# Mutating a minibinder against an Ascomycota decarboxylase domain protein

The starting design is a helical minibinder of 67 residues, modelled against a mostly helical surface of an oxo-4-hydroxy-4-carboxy-5-ureidoimidazoline decarboxylase domain-containing protein from Ascomycota.

Target sequence: MTDYELPPPSAFPSLSKEDRITIITHLLERSPALESLILPGFSSMTSYGELVAYSRALLLKLASESQNDPRKREVLLEILAAHPRLGARKIDSAHSVAEQASLQGETEALAALNKEYEEKFPGLRYVVFVNGRRRDVIMANMRSRITRGEYELEKIEAVNAMCDIAIDRAKKLGAALE

Starting binder: EPVDMDSFTPEDREELIDVLDRLRRQGDSEAFAALFERLAAKYGEGGEPLDFGQVFFAAMQWVRANR

The predicted pose of the binder on its target:
């Protein structure tokens, strides 16, 4: 259970670095690379909606640049790998446990699809904002993206899912997005 | 290196602000990507790419000042 409460955006300019990292970790998972990306602009944000939009813009740019820059590819993959696999038996985040509640009951089938996805897209992990959707809808999405087979589109899907999850988490932690 | 919003045409500035607001409120990343590529082509001549962070900051500060 998380008792964490997001600080009001009016506190952003005065937060310690550690407090800013705590916010990033709750919304976007823990990744030193992600922290380094977001921290420089953090204090300039005036809402959680702005913070997530800023993060999304930077991650989309990183995804685009990673196509031709192996160092940026490694950074992106580290950031995306911070999210647990869908249906994982051991999930370290209370947020992730709640988000996956609708997927219970087919852990082996999801593990097989995760493996197929990761074989199709080396270095990537299937990331989706479940949003309470049923298991069969999510698994159909996984299969459709595997069939599509577009590595660069999967980077974009993962970034967008990560940020959509962050918005949902901010709402559930009581934040006004504006 | 700060971006000057007055360096954009009024039409491009209004579209940038609208698209960034949709990115913020709705996560509309397709509109953002399309717009940013167009702005980079139009305003990034001379081989200097637009700085995403600075464009975002300038647009958001402009919205605060004009709303």
């Amino acid at each position: 259970m998380t008792d964490y409460e997001l600080p009001p955006p009016s506190a952003f300019p005065s937060l310690s670095k550690e407090d800013r990292i705590t916010i990033i970790t709750h919304l976007l998972e823990r990744s030193p690379a992600l922290e380094s990306l977001i921290l420089p602009g953090f204090s300039s944000m005036t809402s959680y909606g702005e913070l997530v939009a800023y993060s999304r813009a930077l991650l989309l740019k990183l995804a685009s640049e990673s196509q031709n820059d192996p160092r940026k590819r490694e950074v992106l993959l580290e950031i995306l790998a911070a999210h647990p696999r869908l249906g994982a038996r051991k999930i370290d985040s209370a947020h992730s446990v709640a988000e996956q509640a609708s997927l219970q009951g087919e852990t082996e089938a999801l593990a097989a699809l995760n493996k197929e996805y990761e074989e199709k897209f080396p270095g990537l992990r299937y990331v989706v904002f479940v949003n309470g959707r049923r298991r069969d809808v999510i698994m159909a999405n996984m299969r459709s993206r595997i069939t599509r087979g577009e590595y660069e589109l999967e980077k974009i899907e993962a970034v967008n899912a990560m940020c959509d999850i962050a918005i949902d988490r901010a709402k559930k932690l009581g934040a006004a997005l504006e | 290196e700060p971006v000057d919003m007055d360096s954009f045409t009024p039409e491009d500035r209004e579209e940038l602000i609208d698209v960034l607001d949709r990115l913020r409120r709705q996560g509309d990343s397709e509109a953002f990507a399309a717009l940013f590529e167009r702005l980079a082509a139009k305003y990034g001549e001379g081989g200097e790419p637009l700085d995403f962070g600075q464009v975002f900051f300038a647009a958001m500060q402009w919205v605060r000042a004009n709303r």

None of these binders has been made or tested, and all structures and binding effects are predictions.

The binder's L23, F32, F52 and F56 cover a patch around the target's A53, Y54 and A57, while binder F57 lies against target G41, S44, M45 and Y54. Among the polar contacts, binder S29 hydrogen-bonds to target N160, and binder R64 forms a salt bridge with target E50. Each round makes one mutation in the current lead, the best design so far.

## L23R

What happens when arginine replaces L23 in the binder's first helix?

Predicted affinity decreases, so the starting design remains the current lead. Leucine rests against target A53, R56 and A57. The variant cannot be placed reliably, but a charged group plausibly suits those alanines poorly.

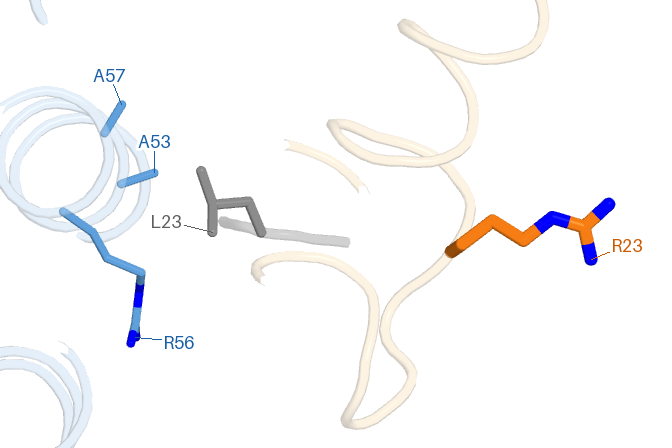
L23R laid onto the earlier design's pose, with the old side chain gray, the new one orange and target A53, R56 and A57 blue. Throughout, dashed lines are the polar contacts of just the one model drawn; some don't hold up in repeat predictions, and the text doesn't count them.

## G27Y

How does tyrosine fare at the binder's loop residue G27?

G27Y is disfavored by the calculation and is dropped. Glycine only grazes target R56, and the variant's placement is uncertain. The loop may need a backbone shape that glycine adopts more easily than other residues.

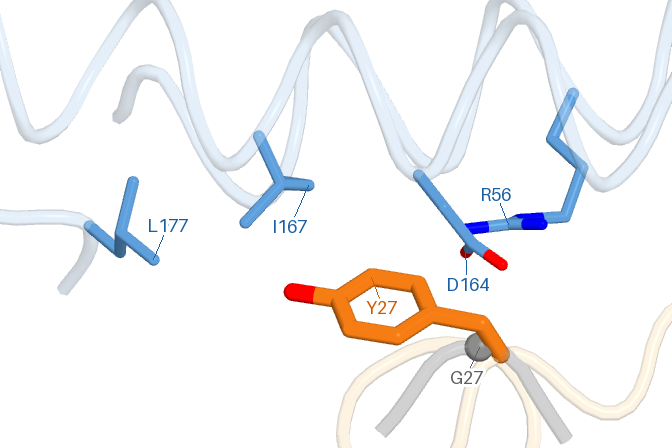
G27Y with target R56, D164, I167 and L177.

## F57V

What does exchanging F57 for valine do in the binder's third helix?

Predicted affinity is much higher, and this variant becomes the current lead. Where phenylalanine meets target G41, S44, M45 and Y54, valine touches only S44, while binder F36 gains a contact with target K61. The smaller side chain may relieve crowding and let the binder settle more closely elsewhere.

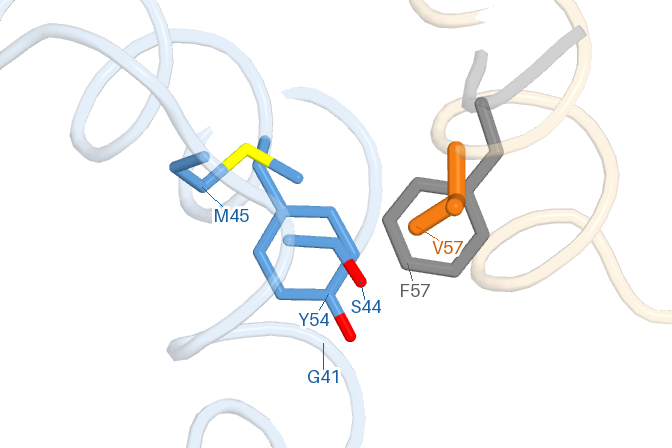
F57V with target G41, S44, M45 and Y54.

## F52W

What if F52, in the same binder helix, becomes tryptophan?

Predicted affinity is about the same, and the current lead keeps phenylalanine. Either ring lies against target K61, so the larger one appears to add nothing useful.

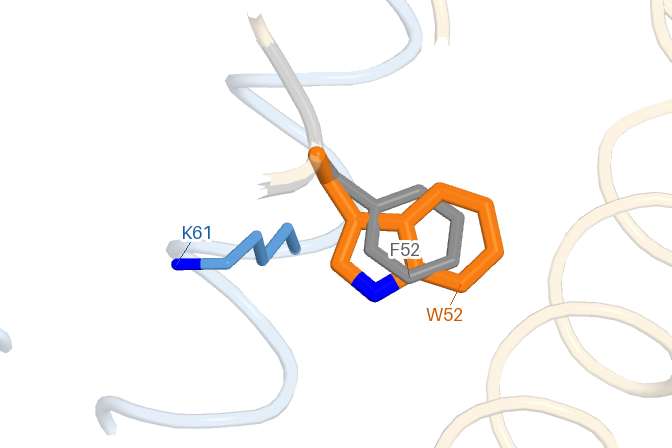
F52W beside target K61.

## L50H

How does the design respond to histidine at L50, in a binder loop?

The variant is far inferior by the score and is set aside. Leucine brushes target K61, whereas histidine finds no lasting partner. Binder F36 also loses target K61, and binder R24 loses target G49. Leucine may matter mainly by holding the binder's own structure in place.

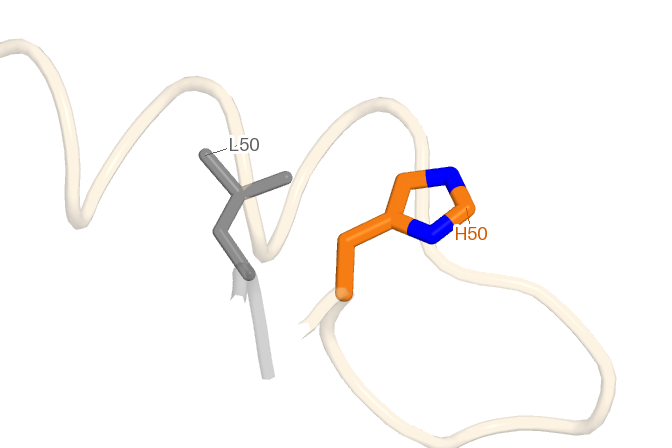
L50H, with no target residue near enough to be drawn.

## F32S

What follows when serine replaces F32 in the binder's second helix?

Predicted affinity decreases sharply, so F32 stays. Its ring covers target A57 and L60, while serine makes no steady contact. Binder R24 also loses target G49, E50 and E178. New contacts from binder E30 and F52 apparently cannot make up for the missing nonpolar surface.

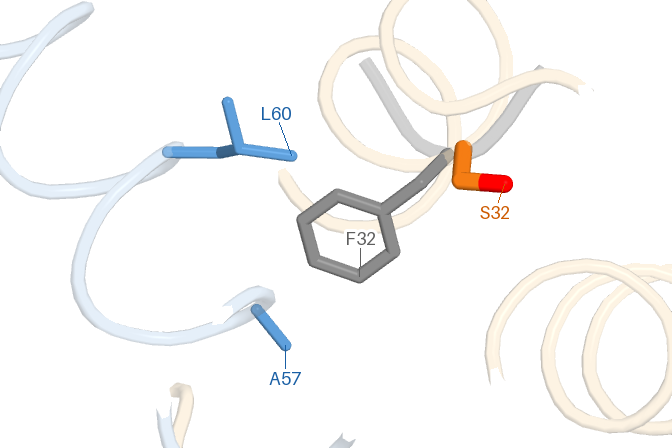
F32S with target A57 and L60.

## F56H

What is the effect of histidine at F56, in the binder's third helix?

Predicted affinity is lower, and the current lead stands. Phenylalanine spans target M45, A53, Y54 and A57, but histidine keeps only Y54, and binder R64 loses its hydrogen bond to target T46. A smaller, more polar ring probably covers this nonpolar patch less well.

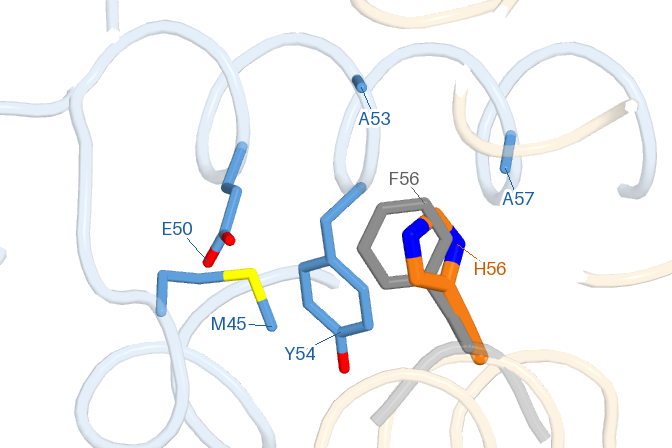
F56H with target M45, E50, A53, Y54 and A57.

## F56M

How does methionine compare at the same position?

The calculation strongly disfavors F56M, and it is not kept. Methionine reaches target Y54 and A57 but gives up M45 and A53, which binder M60 now touches. Binder R24 loses target G49 and E50. A flexible chain seems a poor substitute for a flat ring, even when both are nonpolar.

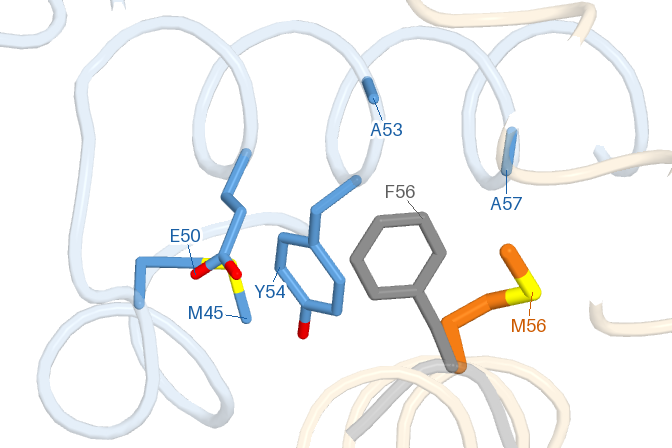
F56M among target M45, E50, A53, Y54 and A57.

## F56Y

What happens if binder F56 gains a hydroxyl and becomes tyrosine?

Predicted affinity is much lower, so phenylalanine remains. Tyrosine touches the same target residues, and binder M60 loses target E50, which hardly explains so large a change. The hydroxyl may be costly to bury without a hydrogen-bond partner.

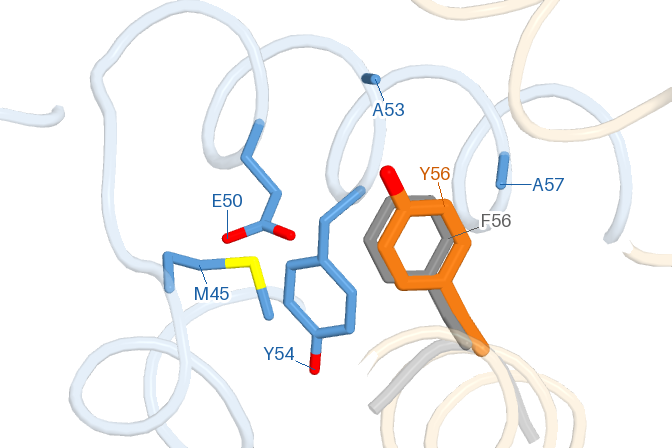
F56Y with target M45, E50, A53, Y54 and A57.

## F52E

What does glutamate do at binder F52, next to target K61?

F52E is far inferior by the score and is discarded. Glutamate still touches the lysine but forms no salt bridge, and binder F56 loses target A57. Since tryptophan is tolerated here, the position probably needs a large, mostly nonpolar side chain.

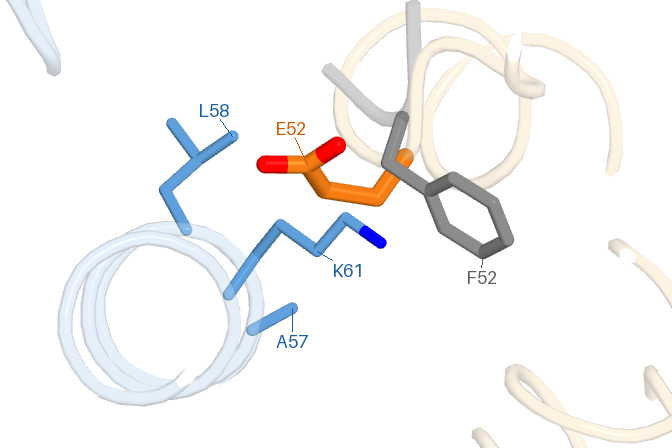
F52E with target A57, L58 and K61.

## A40D

What comes of aspartate at A40, in the binder's second helix?

Predicted affinity increases, and A40D joins F57V in the current lead. Alanine has no lasting contact with the target, whereas aspartate forms a salt bridge with target K61. Binder F32 also reaches that lysine, though binder R64 loses its hydrogen bond to target T46. The charge pair likely helps because it sacrifices no aromatic contact.

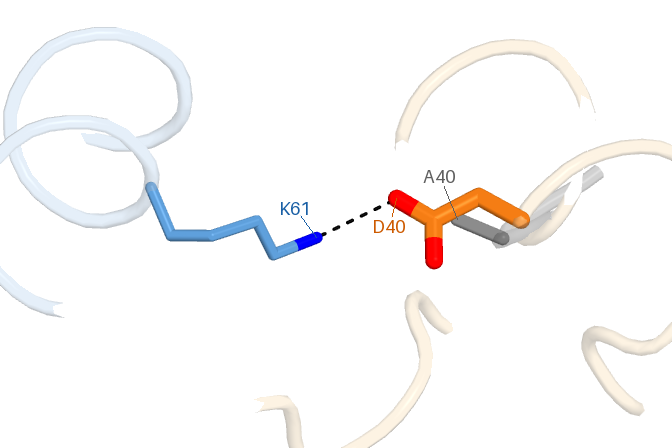
A40D beside target K61.

## F56L

How does leucine fare at binder F56 in this new lead?

It is strongly disfavored by the calculation and is not carried forward. Leucine holds target Y54 and A57 but misses M45 and A53. Binder F52 and M60 gain contacts, yet the binder's R25 and S29 lose their polar links to target E178 and N160, respectively. Nonpolar character alone again appears insufficient.

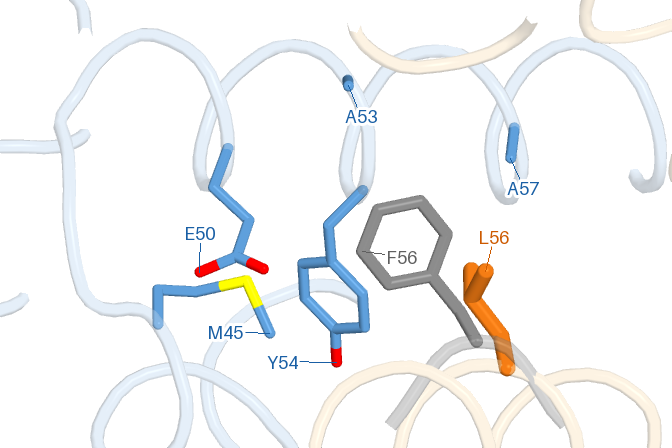
F56L with target M45, E50, A53, Y54 and A57.

## F56K

What if lysine takes the place of binder F56?

Predicted affinity decreases greatly, leaving the current lead unchanged. This round yields no trustworthy binding geometry, so the new contacts are unknown. A charge is presumably unwelcome on the nonpolar patch that the ring covers.

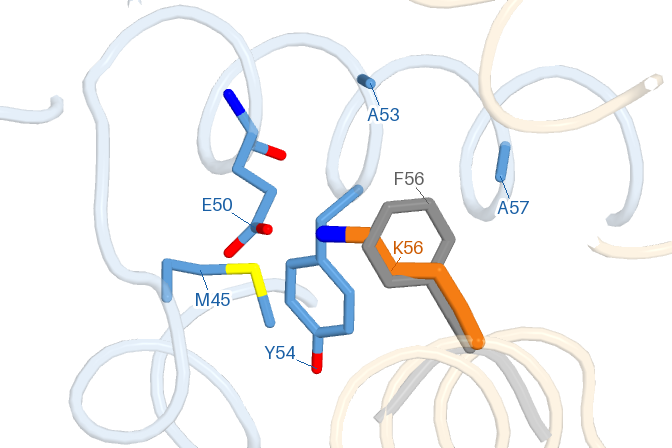
F56K laid onto the earlier design's pose, with target M45, E50, A53, Y54 and A57.

## F56N

And what does asparagine do there?

F56N is far inferior by the score, so F56 is retained. Asparagine touches target Y54 and hydrogen-bonds to its backbone, but abandons target M45, A53 and A57. Binder L23 and F52 gain contacts while R24 and R25 lose some. The hydrogen bond seems not to repay the loss of the ring.

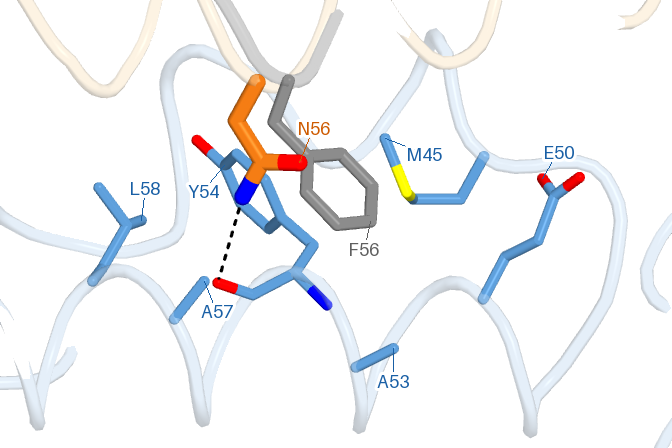
F56N with target M45, E50, A53, Y54, A57 and L58.

## P49A

What changes when the binder's loop residue P49 becomes alanine?

Predicted affinity is much lower, and proline stays. Proline only skims target K61 and E65, and alanine has no steady contact. Farther away, binder R24 loses target G49 and E178, and binder F32 loses target L60, despite gains at binder F52 and V57. Proline's rigidity may help position the helices.

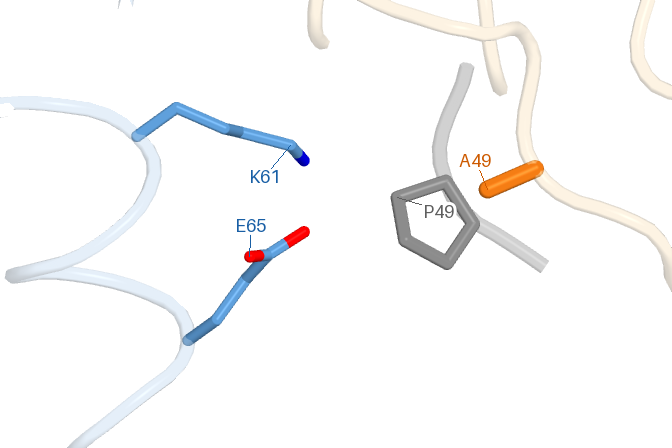
P49A with target K61 and E65.

## G27A

How does alanine compare with glycine at binder position 27?

The calculation strongly disfavors G27A, and the current lead holds. Glycine lightly touches target R56 and N160, while alanine sits against N160. Binder R24 gains a salt bridge to target E50, but binder R25 loses its own to target E178, and binder R64 loses its hydrogen bond to target S44. With tyrosine also disfavored, glycine's backbone freedom is a plausible explanation.

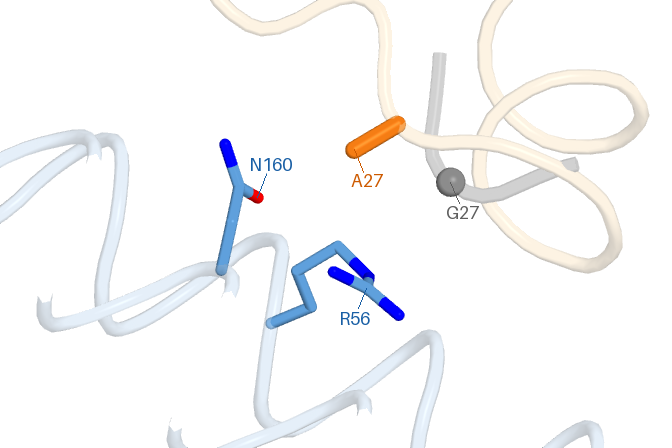
G27A with target R56 and N160.

## The final design and what the target wants

The best design carries F57V and A40D, and its predicted affinity is much higher than that of the start, with a confidently modelled interface.

Final binder: EPVDMDSFTPEDREELIDVLDRLRRQGDSEAFAALFERLDAKYGEGGEPLDFGQVFVAAMQWVRANR

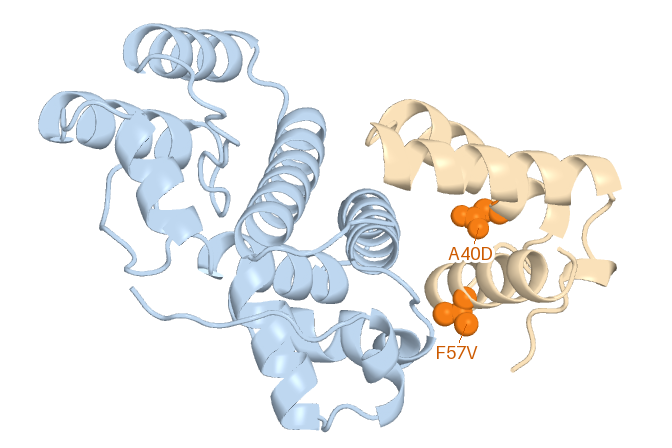
The final complex, with the target pale blue, the binder pale orange and the side chains changed by F57V and A40D as orange spheres.

The predictions favor nonpolar cover for the target surface around A53, Y54 and A57. Binder position 56 does best with phenylalanine, which outranks every replacement tried, even tyrosine. Binder L23 and F32 extend that cover, and position 52 accepts phenylalanine or tryptophan against target K61. At binder position 57, beside target S44, the smaller valine is much preferred to phenylalanine.

Around this center, the predictions favor aspartate at binder position 40, paired with target K61. The final model also links binder R24 and R25 to target E178, binder R64 to target E50 and binder S29 to target N160, though no mutation tests those positions directly.

The changes to avoid, by these predictions, are charged or small polar residues in place of the central nonpolar ones, and replacements of the binder's loop residues G27, P49 and L50, which make little contact with the target but may hold the interface in shape.